Client: The target is ubiquitin-conjugating enzyme E2 J1, from an arthropod.

Target sequence: MEAQYNLRSPAVKRLMREAKELHDATEEYFAQPLEDNLFEWHFTVRGPPESDFEGGVYHGRVILPPDYPMKPPSIILLTPNGRFEINKKICLSISGHHPESWQPSWSLRTALLAIIGFMPTHGSGAIGSLDYSTEERKQLAKKSQAWSCPSCGPVARLLKEPSESPDDREAADKEDRALAAQITFKVLIR

Starting minibinder: QEEEELKAEERAADARGEVSPFGRRNFLITFNFYVELLTRAKGKSPKDFAFALEMIQRLRRSQRFQRLRGEPPVADLYARYLAATQ

Predicted complex (target, then binder):
Amino acid sequence: MEAQYNLRSPAVKRLMREAKELHDATEEYFAQPLEDNLFEWHFTVRGPPESDFEGGVYHGRVILPPDYPMKPPSIILLTPNGRFEINKKICLSISGHHPESWQPSWSLRTALLAIIGFMPTHGSGAIGSLDYSTEERKQLAKKSQAWSCPSCGPVARLLKEPSESPDDREAADKEDRALAAQITFKVLIR
Amino acid sequence: QEEEELKAEERAADARGEVSPFGRRNFLITFNFYVELLTRAKGKSPKDFAFALEMIQRLRRSQRFQRLRGEPPVADLYARYLAATQ
Repeated sequence: MEAQYNLRSPAVKRLMREAKELHDATEEYFAQPLEDNLFEWHFTVRGPPESDFEGGVYHGRVILPPDYPMKPPSIILLTPNGRFEINKKICLSISGHHPESWQPSWSLRTALLAIIGFMPTHGSGAIGSLDYSTEERKQLAKKSQAWSCPSCGPVARLLKEPSESPDDREAADKEDRALAAQITFKVLIR
Repeated sequence: QEEEELKAEERAADARGEVSPFGRRNFLITFNFYVELLTRAKGKSPKDFAFALEMIQRLRRSQRFQRLRGEPPVADLYARYLAATQ
């Protein structure tokens, strides 16, 4: 049997481009595909400053459908965080517009920025949201710094160390951050 | 069509020290993706070349590579990888 692979798939071509874009870790986020599966990525994000998540380092999975980018990725948080239930799939959506849906032009970088920006917002009893107290979330943020993934090892080392100097990534991320502010998350129902 | 059934099949195969059909397909897609990038980047994009090389080195350390390395499609990709690094 000839090799069972297809580089011409729209999903594979798109993920090739995004893997290169995300290869260099930033102070805020990093993501890469699993070593043996381009359709499952692990990500790491730093909790936004001036929030209950400050200093926290949070790890999770991105599950990509075969028809990505026409359908959205699913997000799963693995690190206890007090905002999202762990090990539960959530899906990206835009709220505040009629109708709302994933847009194929969005990137995984936009999704990562959306996770970071969405963490400090109020859950308001939404499915998959946790209403931990400020003190509980801050305690979890401290504990998250030592969290380790079975596949990726200690996750804090996957992010670039904070520096006092602004870098070029902030300017490059500006458009994506504005878009990410409009995204909400929903728990996927079977 | 159900992702949960595929995940269960993958876990069962992993417990037996095997690779599921779905895991094998994704591995070949992934390996071929990086070998193609490496080949195209050679002599053209040092950054893309270094990226592809790093990803292949990660893939080579995986259990799935070790379990599949003797199969002709994987051996062919590995030979192409070695040739690109010459």

Consultant: All structures and binding changes here are computed rather than measured, reflecting how a structure prediction model rates each variant's interface.

Client: What does E4Q, in the binder's first helix, do?

Consultant: Predicted binding is essentially unchanged. Neither the glutamate nor the glutamine keeps a steady contact with the target, which may be why removing the charge matters so little. Elsewhere, binder I29 moves from target Y5 to N6. The starting design remains the parent, meaning the best design so far, on which each candidate is built and against which it is judged.

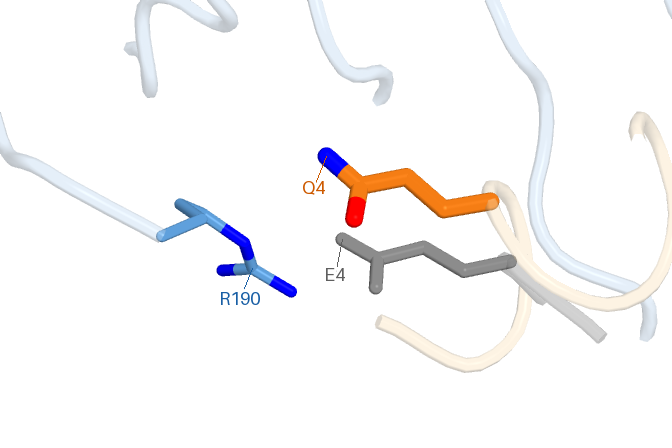
Binder E4Q with target R190, showing the old side chain in gray, the new one in orange and the target in blue. These views use one predicted model apiece and draw its polar contacts as dashes; some don't hold up in repeat predictions, and the text doesn't count them.

Client: How about R40Y/R58H, in helices 2 and 3?

Consultant: Predicted binding is greatly reduced, and the model cannot place this candidate reliably. In the parent, binder R40 only grazes target M16, whereas R58 lies against target Q32 and E35, forms a salt bridge with E35 and hydrogen-bonds to the P33 backbone. A shorter, mostly neutral histidine would struggle to do the same, although the pair does not isolate its effect.

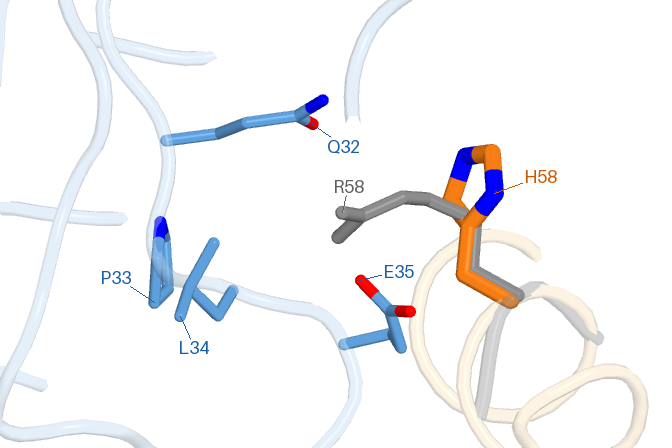
Binder R58H laid onto the parent's pose, with target Q32, P33, L34 and E35.

Client: And F51H/M55L, both in helix 3?

Consultant: The modelled interface deteriorates sharply, leaving no dependable pose. The parent's F51 rests its ring on A19, K20 and H23 of a target helix, while binder M55 just brushes target H23 and Q32. A smaller, more polar histidine plausibly covers that helical surface less well, but M55L may contribute too.

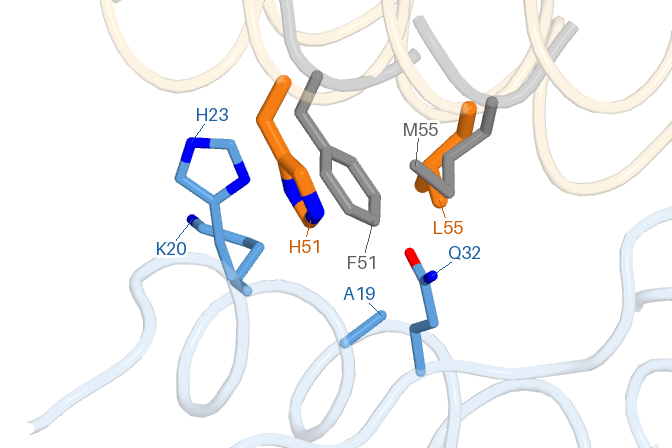
Binder F51H/M55L with target A19, K20, H23 and Q32.

Client: What happens with L28Y in helix 2?

Consultant: The substitution is computed to be about neutral, so the parent stays. The leucine makes only glancing contact with target Y5, and the tyrosine is similarly marginal against target L7. This position seems to have room for a ring without gaining anything from it.

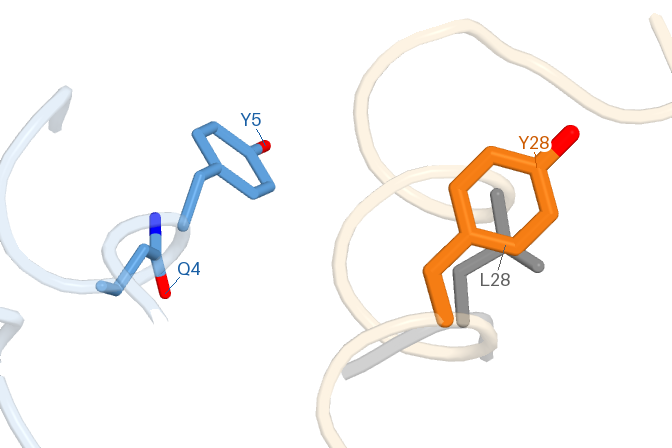
Binder L28Y with target Q4 and Y5.

Client: What about K7E/L59I, in helices 1 and 3?

Consultant: This candidate is much less likely to bind, by the model. In the parent, binder K7 sits near target R61, another positive charge, and binder L59 lightly touches target E35. Reversing the lysine's charge looks helpful on paper, yet no trustworthy pose emerges. The parent's contacts do not explain the loss.

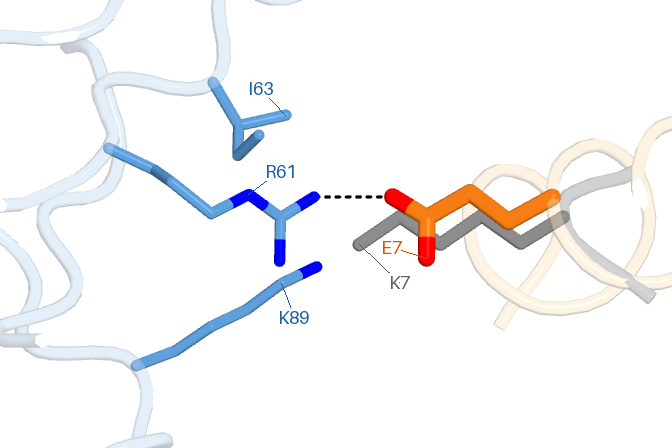
Binder K7E with target R61, I63 and K89.

Client: How does L28A/S62A fare?

Consultant: It is computed to be strongly unfavorable, and the binder's placement becomes uncertain. Binder S62, in the loop after helix 3, rests against target E35 in the parent, while L28 hardly reaches target Y5. The alanines remove a hydroxyl and some hydrophobic bulk, but such modest contacts do not readily account for so large a drop.

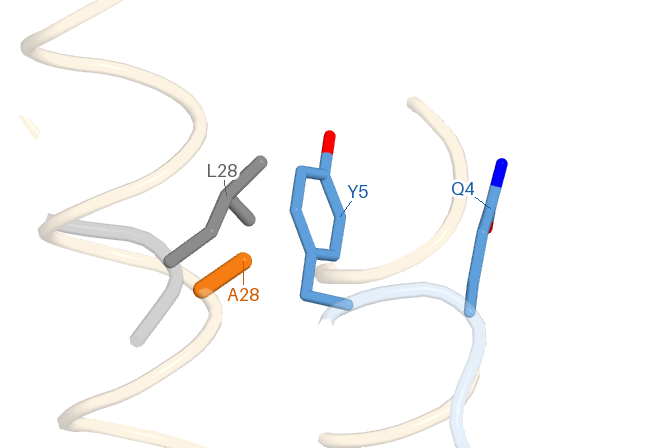
Binder L28A with target Q4 and Y5.

Client: And T30W/K47H, in helices 2 and 3?

Consultant: Predicted binding is sharply reduced, with no reliable complex to inspect. The parent's T30 nestles against D36 in a target loop and hydrogen-bonds to the backbone of target L38. Binder K47 forms a salt bridge with target D24. Tryptophan may be too bulky for the threonine's place, and histidine would probably weaken the charge pair. Either could be responsible.

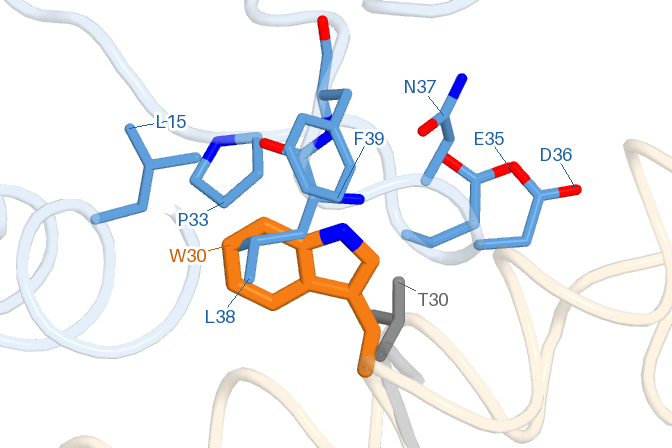
Binder T30W laid onto the parent's pose, with target residues including D36, N37 and L38.

Client: What does R58D do alone?

Consultant: The modelled interface deteriorates severely, and this time the loss belongs to one position. No convincing pose remains. The binder gives up a long, positive side chain that reaches target E35 and the P33 backbone for a short, negative one, which E35 would be expected to repel.

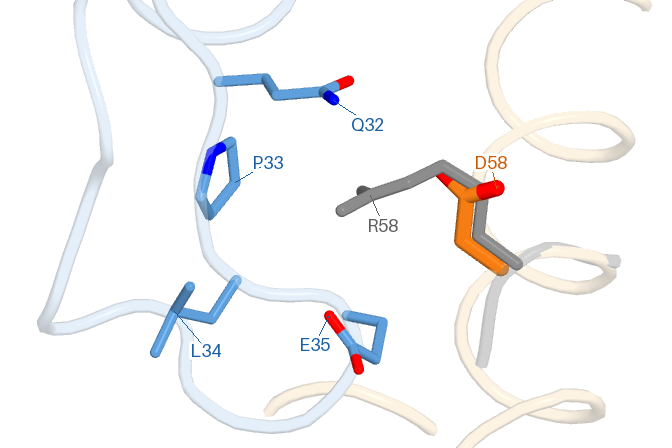
Binder R58D superposed on the parent's pose, with target Q32 through E35.

Client: And R58I, at the same position?

Consultant: It is computed to be highly unfavorable too, again without a settled pose. Isoleucine offers hydrophobic surface but cannot reproduce the arginine's salt bridge to target E35 or its hydrogen bond to P33. Since a neutral replacement also fares badly, repulsion is unlikely to be the whole story. This parent appears to need arginine's reach and polar tip.

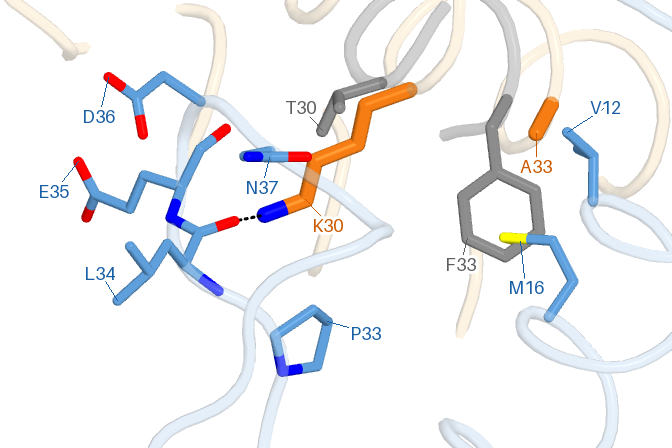
Binder R58I superposed on the parent's pose, with target Q32 through E35.

Client: What about T30K/F33A, both in helix 2?

Consultant: Predicted binding is greatly reduced, and the model finds no secure placement. Lysine replaces the compact threonine that hydrogen-bonds to the target's L38 backbone, while alanine removes the ring lying against target M16 and L38. Both contacts are put at risk together, so neither substitution can be judged separately.

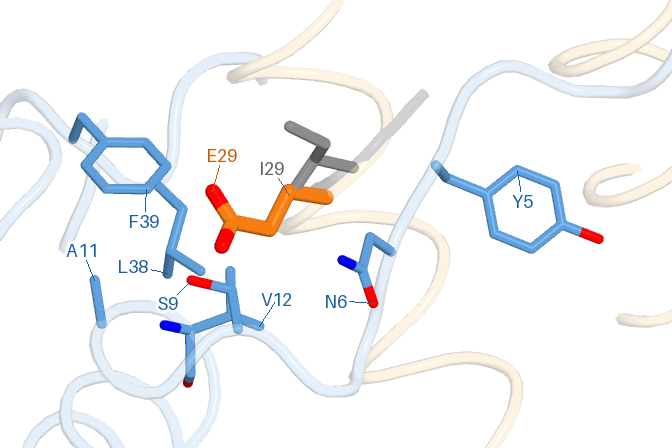
Binder T30K/F33A with target residues including M16, D36 and N37.

Client: How does I29E/S62F turn out?

Consultant: By the model, this candidate is far less likely to bind, and its pose is unresolved. Binder I29, in helix 2, leans on target Y5 in the parent, so glutamate brings a charge to a hydrophobic contact. Phenylalanine puts a large ring where the small S62 meets target E35. Either mismatch could explain the result.

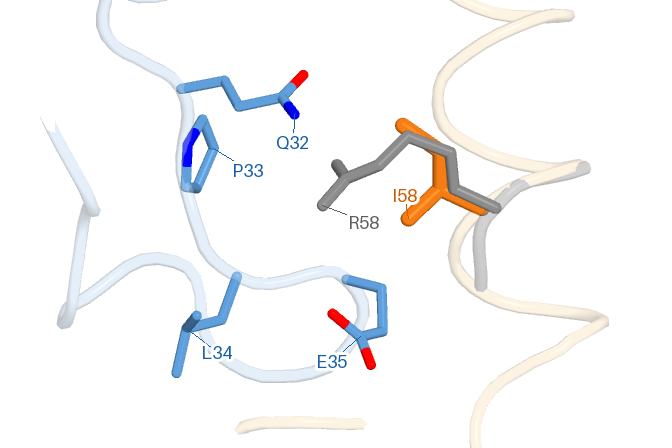
Binder I29E laid onto the parent's pose, with target residues including Y5, L38 and F39.

Client: And F51L/L59F, within helix 3?

Consultant: Predicted binding is reduced, plainly though less drastically, and the pose is again uncertain. Leucine keeps binder position 51 hydrophobic but offers no flat ring to target A19, K20 and H23. Phenylalanine at 59 adds bulk near target E35. Lost coverage and crowding are both possible, and the starting design is still the parent.

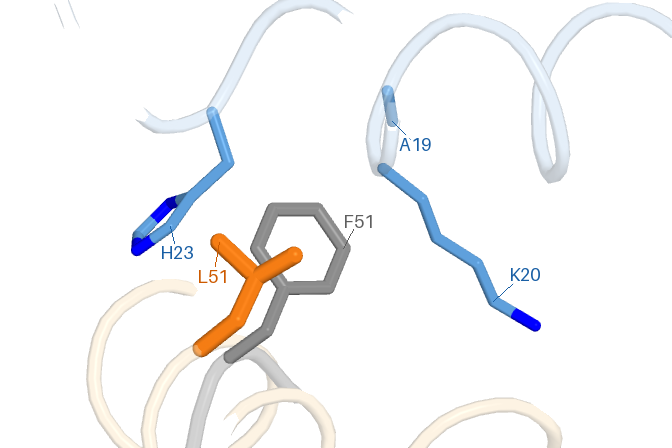
Binder F51L with target A19, K20 and H23.

Client: What does F27V, in helix 2, do?

Consultant: The modelled interface improves greatly, and this candidate becomes the parent. The phenylalanine presses against target D36, whereas valine only skims it. Binder L59 now meets D36, while binder R64 stops packing against it. Binder N26 also loses its hydrogen bond to target N37, and binder E3 comes near the like-charged target E40. My inference is that the bulky ring suits this acidic loop poorly, and that relieving it outweighs those costs.

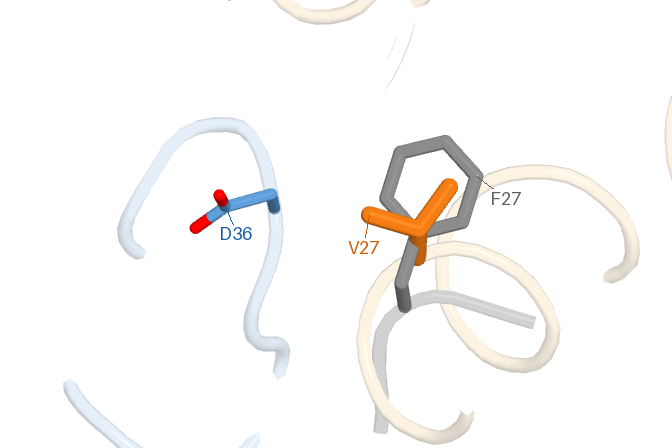
Binder F27V with target D36.

Client: With V27 in place, what about T30R/D48Q?

Consultant: The pair is computed to be very unfavorable, with no credible pose. Arginine puts a long side chain where binder T30 fits against target D36, and glutamine removes the charge that binder D48, in helix 3, pairs with target K20. A positive residue beside an acidic loop may still lack room, though the lost salt bridge could matter as much.

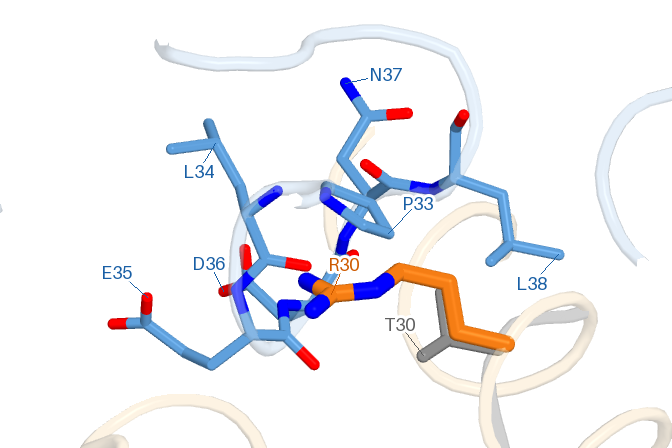
Binder T30R laid onto the parent's pose, with target P33 through L38.

Client: And F51W/M55A?

Consultant: Predicted binding is improved, and both substitutions join V27 in the parent. Binder W51 lies against target A19 and H23, without the phenylalanine's K20 contact, and A55 has no lasting target contact. Binder L28 gains packing with target Y5, and binder L37 with target M16, while binder D48 hydrogen-bonds to H23. Alanine may make room for the larger ring, but their effects are not separated. Binder R58 loses its bonds to target P33 and E35, so those are apparently not essential in every setting.

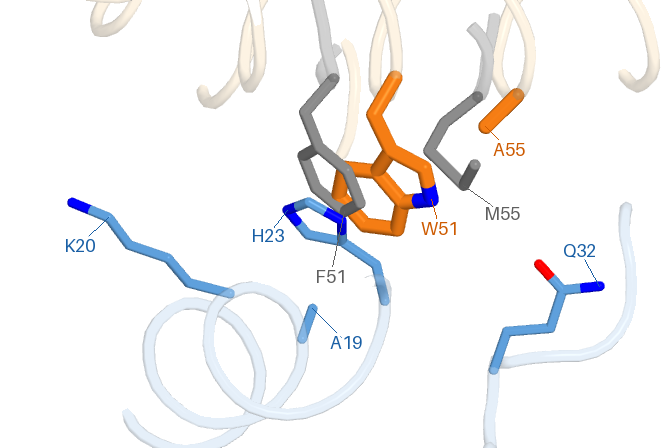
Binder F51W/M55A with target A19, K20, H23 and Q32.

Client: How does T30R/W51H compare with that parent?

Consultant: The modelled interface deteriorates heavily, and the binder has no well-defined position. The parent's T30 hydrogen-bonds to the backbone of target N37 and L38, a close fit that arginine is unlikely to keep. Histidine shrinks the ring covering target A19 and H23. Both residues appear in earlier unfavorable candidates, which is suggestive, but always alongside another substitution.

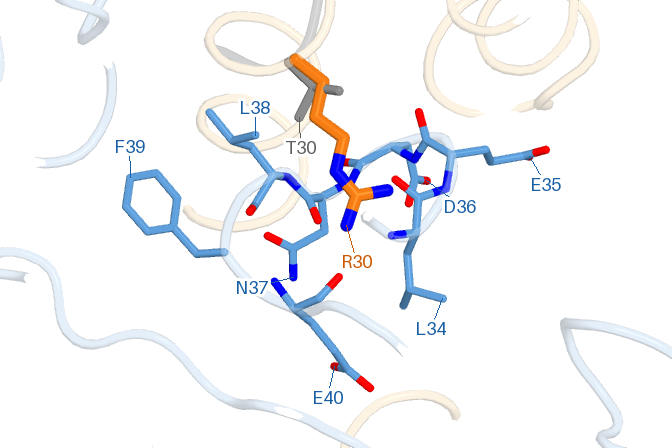
Binder T30R laid onto the parent's pose, with target L34 through E40.

Client: What about E3Y/F33A, in helices 1 and 2?

Consultant: This candidate is more likely to bind, by the model, and is carried forward. Binder E3 forms a salt bridge with target R61 but sits near the negative E40. Tyrosine instead hydrogen-bonds to target N37 and E40 and rests on I63. At binder position 33, alanine keeps the contact with target M16 but gives up L15 and L38.

The pose shifts: binder L28 meets target L7, binder Y34 reaches M16, and binder E36 forms a salt bridge with target R8. Binder K7 leaves the like-charged R61, and binder I29 leaves target L38 and F39. Neither substitution earns the credit alone, but the F33 ring is dispensable in this setting.

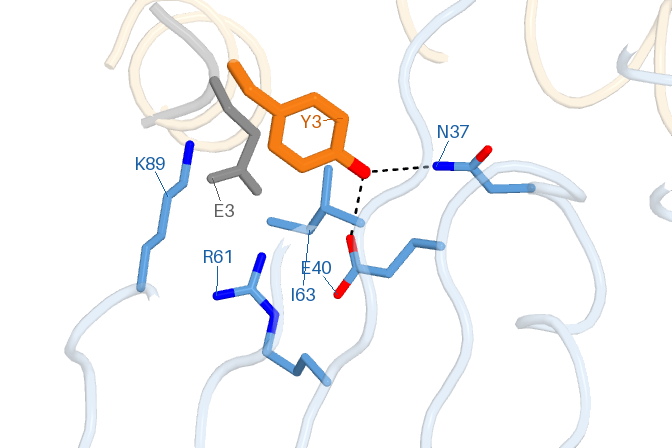
Binder E3Y with target N37, E40, R61, I63 and K89.

Client: Which design is best overall?

Consultant: The one carrying E3Y/F27V/F33A/F51W/M55A. Its predicted binding is greatly improved over the start, and its interface is modelled with confidence.

Final sequence: QEYEELKAEERAADARGEVSPFGRRNVLITFNAYVELLTRAKGKSPKDFAWALEAIQRLRRSQRFQRLRGEPPVADLYARYLAATQ

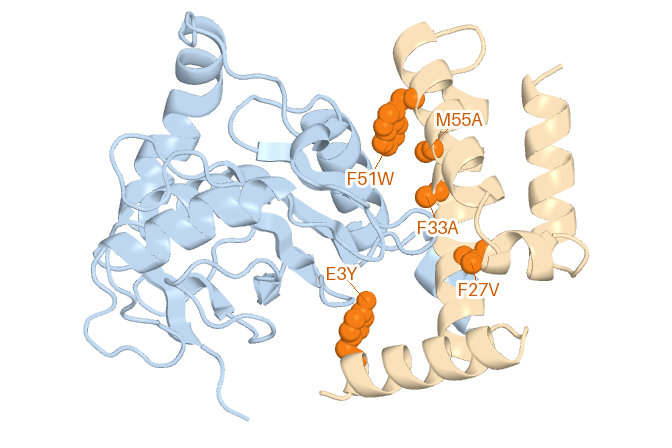
The whole final complex, with the target in pale blue, the binder in pale orange and the side chains that differ from the start as orange spheres.

Client: So what does this target want from a binder?

Consultant: At the target's loop from E35 to L38, the predictions favor compact binder residues: valine rather than phenylalanine at 27, and threonine at 30 to hydrogen-bond with the backbone. Binder R58 and R64 supply positive partners for that loop's E35 and D36.

Along the target helix from M16 to H23, they favor a broad aromatic at binder position 51, best as tryptophan paired with A55, with binder D48 opposite target K20 and binder A33, Y34 and L37 around M16. In the preferred pose, binder Y3 hydrogen-bonds to target N37 and E40, binder L28 and I29 cover target L7, and binder E36 pairs with target R8.

The predictions argue most directly against aspartate or isoleucine at binder position 58. Large residues at 30 and histidine or leucine at 51 also look worth avoiding, though that evidence comes only from paired substitutions.